# Side-chain recognition between a minibinder and a fungal heme-binding protein

A surface that mixes exposed hydrophobic groups with charged ones poses a double problem: a partner must cover the former while compensating the latter for any water it displaces. The site considered here, on a heme-binding protein from Eurotiales, is such a surface, assembled from helices, a strand and loops.

Target sequence: MEQIPPNPAPNQIPHRNLFEFPYGEPIILDEAKALITAAERAAYARGLRMCLTVMDSGGNLVAFQRMDGALLISISASHEKARTAVLMKATSKAPENIVTAGGLGLTYLSAGVIAVRGGIPLVRDGKIIGSFAASGGTLEDDEHISWVGASTLRTL

The starting minibinder has 86 residues: MSLLEKVKKAKGDEELKKGLLEFIKQILPEVDDEEIEKYSREEAIAVFEYINQNPDAYPPDRPEEREIARELAKRLGVKLKSEEEQ

Folding the sequences together gives this model.
Amino acid sequence: MEQIPPNPAPNQIPHRNLFEFPYGEPIILDEAKALITAAERAAYARGLRMCLTVMDSGGNLVAFQRMDGALLISISASHEKARTAVLMKATSKAPENIVTAGGLGLTYLSAGVIAVRGGIPLVRDGKIIGSFAASGGTLEDDEHISWVGASTLRTL
Amino acid sequence: MSLLEKVKKAKGDEELKKGLLEFIKQILPEVDDEEIEKYSREEAIAVFEYINQNPDAYPPDRPEEREIARELAKRLGVKLKSEEEQ
């Protein structure tokens, strides 16, 4: 793995290793709840009703919360966004960009990922410990709330 | 004026927040420009702190980014993980 050089990325995409870390021990439940609480409060403050999902470093569900009034489709969407983020070691916007650009983006769908922003890897101490996702608003709302949830990890 | 100079010269919380948001856009270009302007100061700081836990966020061949992050941390009263974990 480390012996294969990365392909050059297009100049319009920054060359950053924000989430390219080994998978580590999973996030624990109390931490997952704290991220969900922070994201829920941010969603309420913005008049949003969302589904919020935390998965562990293996892509398995740790915690889920459906805010009253959230769309039912957001249940599966938030799960798939979170799963996508940990599986790809990237926000779920990365496959969205690939699909939007056309071409081979469909190959990611066959791997069981969702190409829609709103999922973010959870990283602590150089390891991926899980992922956080939000769904239920516009794509921009979902992205915003997902960052609130994920970045709360730094305060724990 | 460079982003570093904007951060150094920021007067008050609103100008400093603008510099912080501009920096986050630079580091996270996938976040929509219009939506990042809706982040509260506290939300933006949390994202900034989250990014700074990653030692590879500011690779050695981009020293200006590390300097901006250091200045933002100083002005915001935020401890950079890379400076405090040693």

The structures and binding effects described here all come from prediction rather than measurement. Each trial makes one or more substitutions in the incumbent, the best binder design so far.

1. With lysine in place of both Ile51 and Glu65, predicted binding is far weaker. In the incumbent, Ile51 on helix 4 grazes the target's Leu18, and Glu65 on helix 5 forms a salt bridge with the target's Arg16. The variant has no reliably modelled complex. A charge beside leucine and a cation facing arginine are both plausible costs, but their effects cannot be separated.

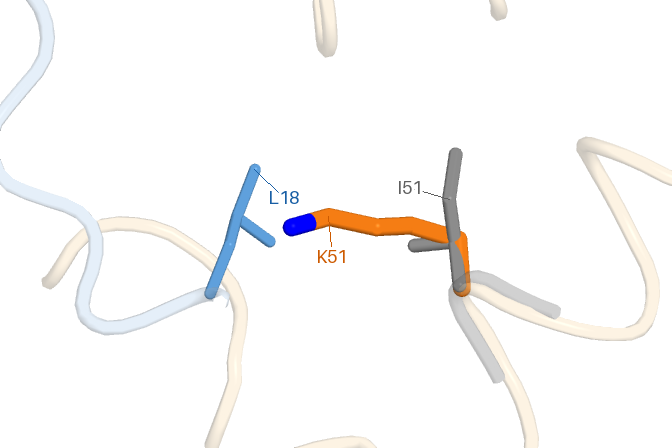
Lysine (orange) in place of Ile51 (gray), overlaid on the incumbent's pose, with the target's Leu18 in blue. Each close-up shows one of several predicted models, with close polar atoms joined by dashes; the discussion ignores those that don't recur across predictions.

2. Phenylalanine in place of Tyr50, together with leucine in place of Lys81, gives weaker predicted binding. Tyr50, on helix 4, hydrogen-bonds to the target backbone at Pro121 and Val123 and lies among Trp147, Ala150, Ser151, Leu153 and Arg154. The binder's loop residue Lys81 pairs with the target's Asp125. The substitutions remove a hydroxyl and a charge, and either loss could matter; the variant's placement is uncertain.

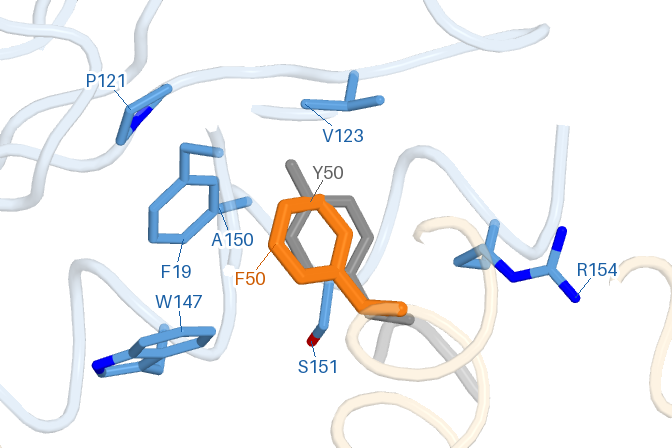
Phenylalanine in place of Tyr50, with target residues including Pro121, Val123 and Trp147.

3. Lysine in place of Glu30 makes predicted binding much weaker. This loop glutamate rests against the target's Lys93, though without a modelled salt bridge. Its negative charge may suit that neighborhood, but no dependable structure of the variant is available to support the inference.

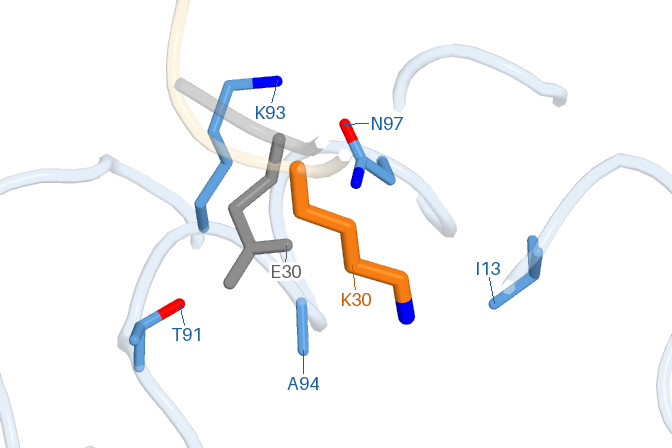
Lysine in place of Glu30, overlaid on the incumbent's pose near the target's Thr91, Lys93 and Asn97.

4. With leucine in place of Tyr50, predicted binding is far weaker. Leucine remains hydrophobic, but it has neither tyrosine's broad ring to set against the target's Trp147 nor a hydroxyl to reach the strand backbone. Although its own contacts are unresolved, the result suggests that hydrophobicity alone is insufficient here.

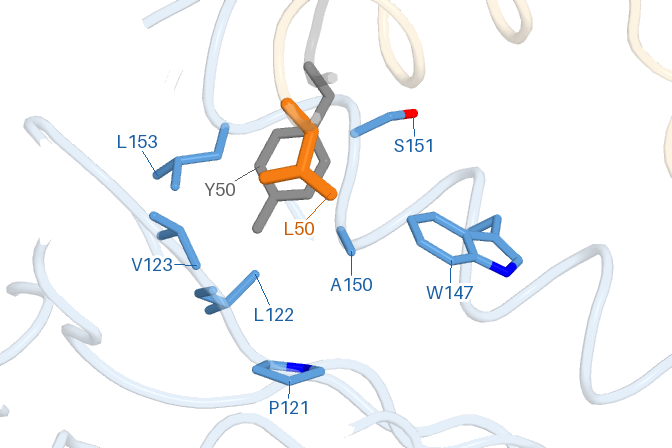
Leucine in place of Tyr50, among the target's Pro121, Val123, Trp147 and Leu153.

5. Leucine in place of Tyr39 leaves predicted binding much weaker. The tyrosine projects from a binder loop onto the target's His144. A flat aromatic ring probably fits against histidine better than a branched aliphatic group does, though the variant cannot be positioned with confidence.

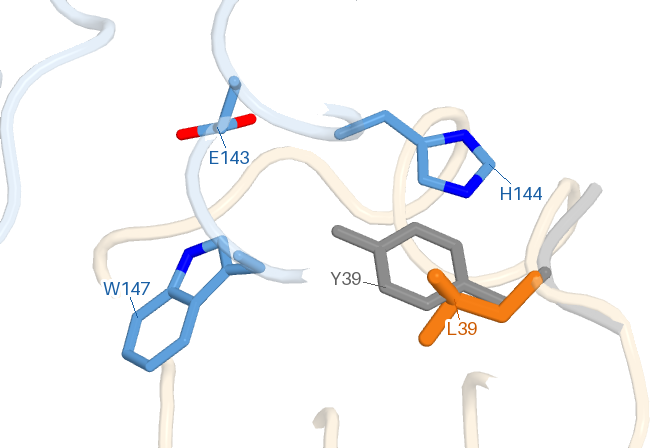
Leucine in place of Tyr39, overlaid on the incumbent's pose beside the target's Glu143, His144 and Trp147.

6. Arginine in place of Gln26 accompanies lysine in place of Leu28, and predicted binding is far weaker. Gln26, on helix 2, only brushes the target's Arg16, while the loop residue Leu28 lies on the target's Trp147. The variant's geometry is uncertain. Repulsion between arginines, loss of nonpolar cover for the tryptophan, or both could be responsible.

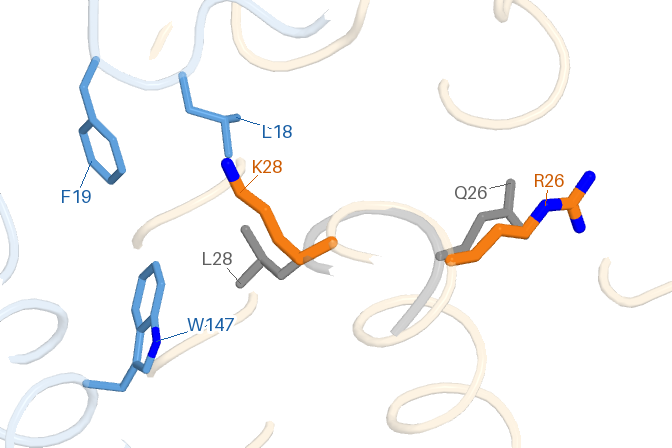
Arginine in place of Gln26 and lysine in place of Leu28, overlaid on the incumbent's pose with the target's Leu18, Phe19 and Trp147.

7. Asparagine in place of Glu43 and glutamate in place of Lys81 together yield much weaker predicted binding. From helix 4, Glu43 forms a salt bridge with the target's Arg46, hydrogen-bonds to His144 and touches Val148. Asparagine lacks the charge for that bridge, and the binder's new Glu81 would face the target's acidic Asp125. No trustworthy complex emerges, and neither change can be singled out.

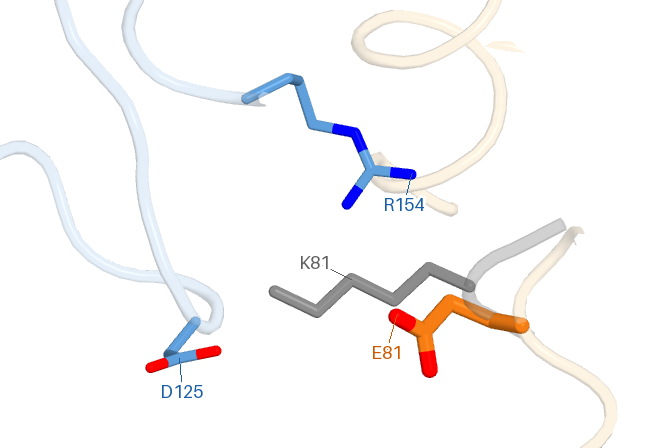
Glutamate in place of Lys81, overlaid on the incumbent's pose with the target's Asp125 and Arg154.

8. For methionine in place of Tyr50, predicted binding is far weaker. A flexible thioether can adapt to many nonpolar hollows, but it cannot reproduce tyrosine's hydrogen bonds to the target's Pro121 and Val123. The rigid ring and its polar tip may both be missed, although the new arrangement is undetermined.

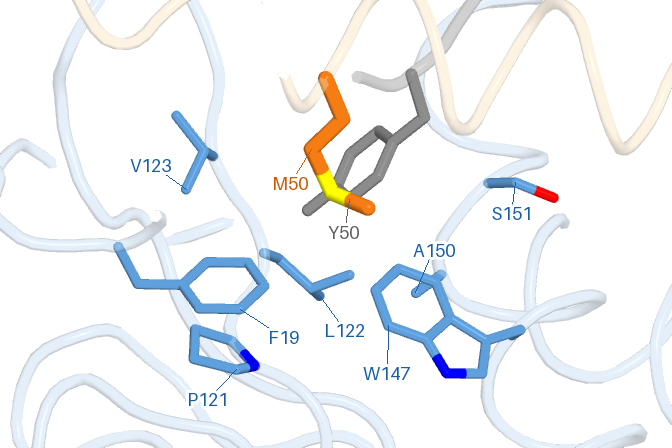
Methionine in place of Tyr50, with the target's Phe19, Pro121, Val123 and Trp147.

9. Valine in place of Gln53 results in much weaker predicted binding. This helix 4 glutamine hydrogen-bonds to the backbone of the target's Val123 and lies along Arg154. Valine is short and branches close to the backbone, so it may lose reach and suit the helix poorly. The model of the variant is too uncertain to confirm either idea.

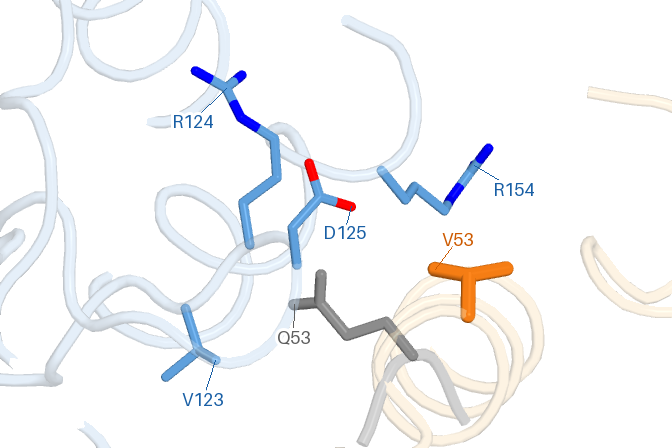
Valine in place of Gln53, beside the target's Val123, Arg124, Asp125 and Arg154.

10. When threonine in place of Val47 joins methionine in place of Tyr50, predicted binding is far weaker. Val47, on helix 4, meets the target's Trp147, so threonine would bring a hydroxyl into a nonpolar contact. Methionine alone already carries a large penalty in trial 8, and with no settled pose, threonine's contribution remains unknown.

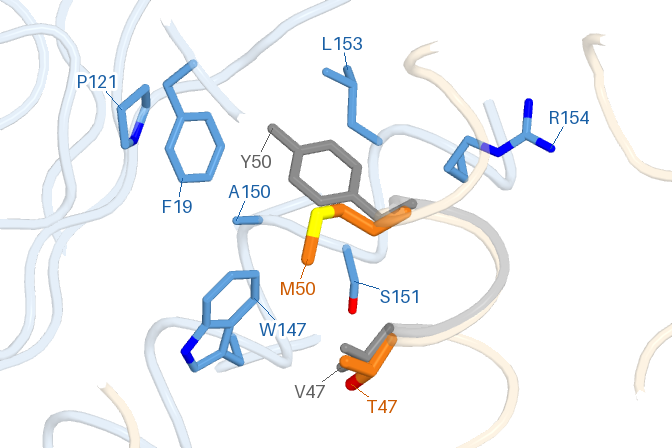
Threonine in place of Val47 and methionine in place of Tyr50, overlaid on the incumbent's pose near the target's Pro121, Trp147 and Ser151.

11. Histidine in place of Glu43 makes predicted binding much weaker. Histidine can form hydrogen bonds, but it offers the target's Arg46 no negative charge and presents a different shape to His144. Loss of the carboxylate is a likely cause, inferred from the incumbent because the variant's contacts are unclear.

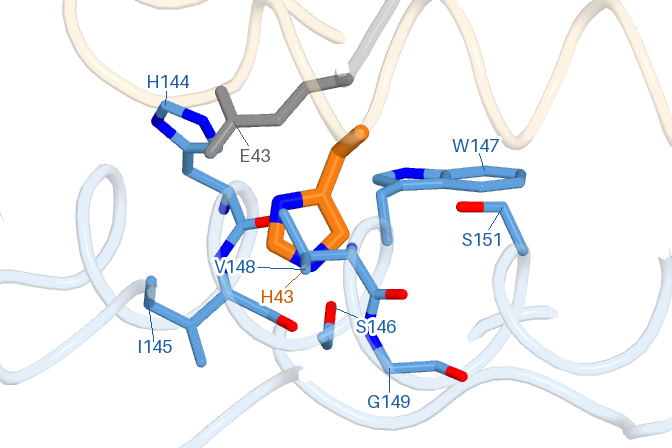
Histidine in place of Glu43, overlaid on the incumbent's pose with the target's His144, Trp147 and Val148.

12. With serine in place of Glu30, predicted binding is far weaker, and the complex is poorly defined. Serine adds no positive charge near the target's Lys93, so repulsion cannot explain both this result and trial 3. The shared loss of glutamate's charge or shape fits better.

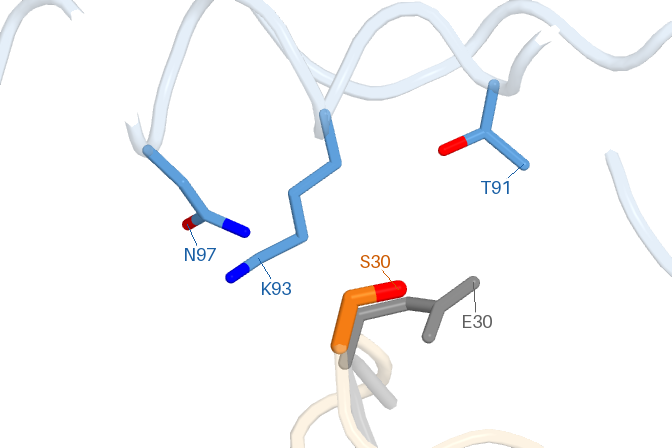
Serine in place of Glu30, overlaid on the incumbent's pose with the target's Thr91, Lys93 and Asn97.

13. Glycine in place of Tyr39, combined with serine in place of Ala46, gives much weaker predicted binding. Glycine removes the ring that meets the target's His144 and may loosen the loop. Ala46, on helix 4, makes only glancing contact with the target's Ser151. Loss of the ring would agree with trial 5, but the variant has no reliable pose and serine may contribute.

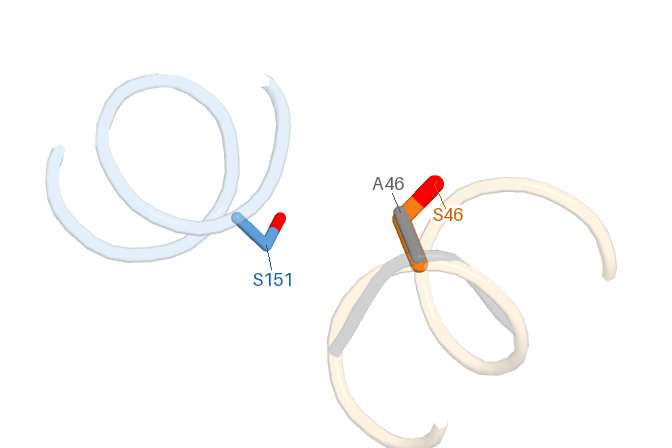
Serine in place of Ala46, overlaid on the incumbent's pose beside the target's Ser151.

14. Serine in place of Glu43 leaves predicted binding far weaker. Small and neutral, serine is unlikely to span the gap to the target's Arg46 and His144, though its position is unresolved. Taken with asparagine and histidine, it suggests that this position needs a carboxylate with sufficient reach, beyond mere polarity.

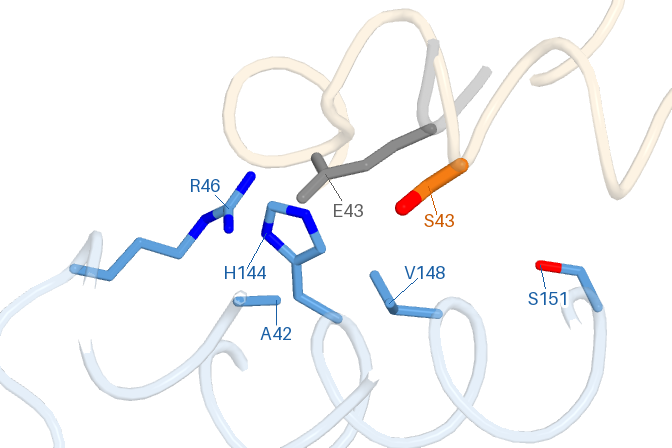
Serine in place of Glu43, with the target's Arg46, His144 and Val148.

15. With isoleucine in place of Val31 and methionine in place of Gln53, predicted binding is far stronger. In its loop, Ile31 keeps valine's contacts with the target's Glu143 and Trp147 while offering an extra carbon. Met53 gives up the hydrogen bond to the target's Val123, retains Arg154, and adds contacts with Arg124 and Leu153. Elsewhere, the binder's Tyr50 loses touch with the target's Ala150, and the binder's Glu35 nears the target's like-charged Glu140. Broader nonpolar contact plausibly outweighs these costs, with methionine supplying reach that valine lacks in trial 9, but neither substitution can be credited alone. This variant replaces the starting design as the incumbent.

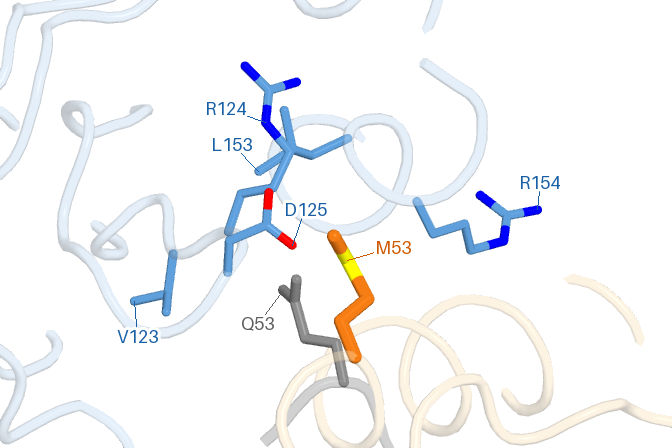
Methionine in place of Gln53, among the target's Val123, Arg124, Leu153 and Arg154.

16. Histidine in place of Ala46 gives weaker predicted binding than the new incumbent. The alanine now lies against the target's Arg154; histidine keeps that contact and adds a hydrogen bond. The binder also gains a hydrogen bond from Glu30 to the target's Thr91 and a salt bridge from Asp32 to the target's Lys93. These gains do not explain the outcome, and alanine stays.

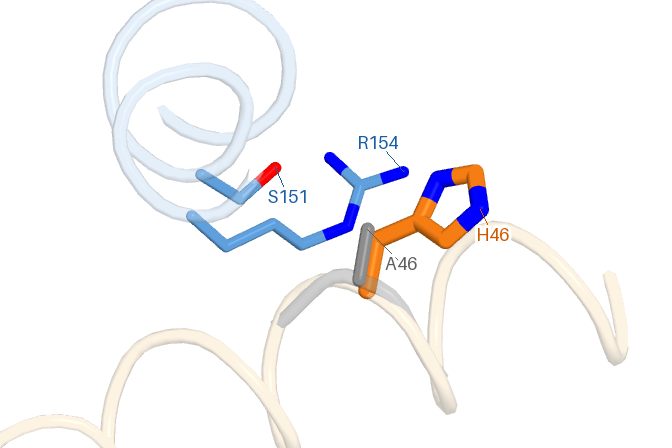
Histidine in place of Ala46, beside the target's Ser151 and Arg154.

17. For tryptophan in place of Tyr50, predicted binding is much weaker. The incumbent's tyrosine still bonds to the target's strand backbone while fitting against Trp147, Ser151 and Leu153. The larger indole has no hydroxyl and yields no convincing complex. Every replacement tried here is consistent with a need for tyrosine's particular shape and hydrogen bonding.

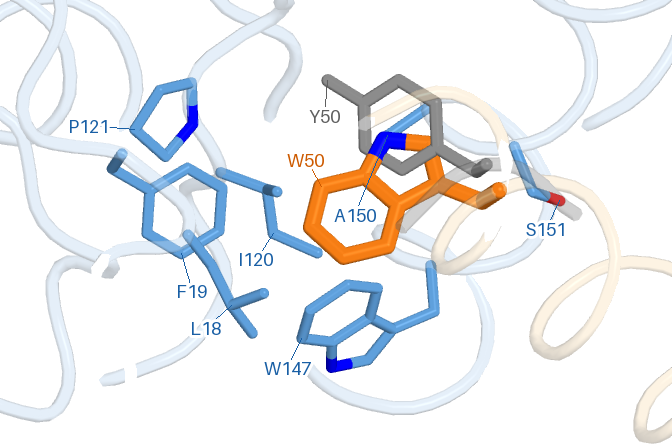
Tryptophan in place of Tyr50, with the target's Leu18, Phe19, Pro121 and Trp147.

18. Glutamate in place of Asp56 makes predicted binding stronger. The loop aspartate scarcely reaches the target's Phe21, whereas glutamate rests against it. Since the charge is unchanged, the additional methylene probably helps by extending contact with the ring. The substitution is retained.

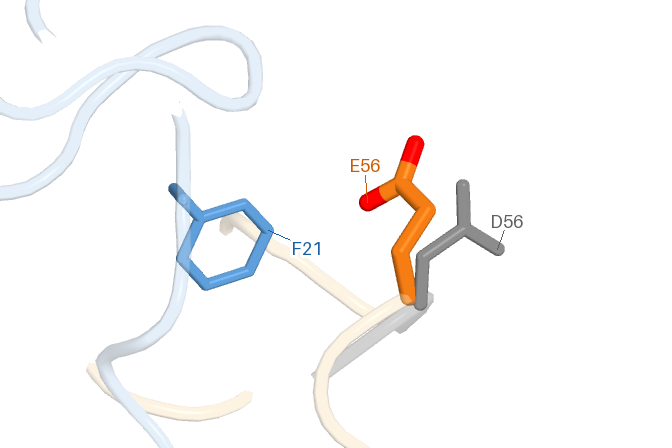
Glutamate in place of Asp56, beside the target's Phe21.

The best design overall is that of trial 18, which carries Ile31, Met53 and Glu56. Its interface is modelled with confidence, and its predicted binding is far stronger than that of the starting design.

Final sequence: MSLLEKVKKAKGDEELKKGLLEFIKQILPEIDDEEIEKYSREEAIAVFEYINMNPEAYPPDRPEEREIARELAKRLGVKLKSEEEQ

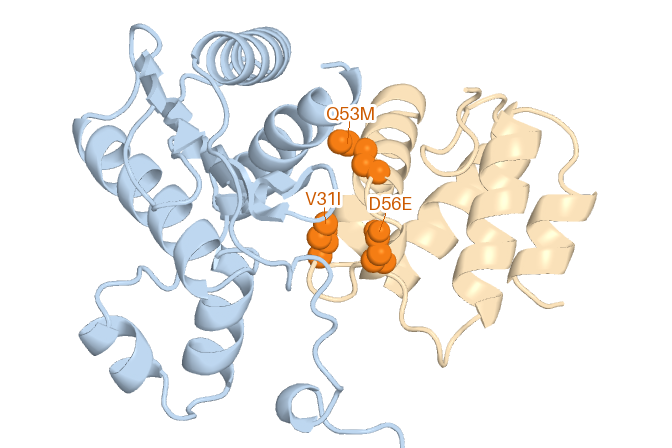
The final complex, with the target in pale blue, the binder in pale orange, and side chains that differ from the start as orange spheres.

The predictions favor a binder that surrounds the target's Trp147 with nonpolar side chains, here Leu28, Ile31, Val47 and Ile51, and uses tyrosine at position 50 to link that patch to the target's strand backbone. Around this core, they favor glutamate at 43 for the target's Arg46 and His144, tyrosine at 39 against the same histidine, and glutamate at 30 beside the target's Lys93. Side chains with reach appear useful at the edges: methionine at 53, tested only alongside Ile31, and glutamate at 56 against the target's Phe21. The binder's Glu65 and Lys81 keep their salt bridges to the target's Arg16 and Asp125, although the evidence for their value comes only from paired substitutions.

The same predictions argue against replacing Tyr39 or Tyr50, removing the acids at 30 and 43, or putting valine at 53 or histidine at 46. Less conclusively, they disfavor lysine within the binder's nonpolar patch. Additional hydrogen bonds and salt bridges do not by themselves ensure stronger predicted binding.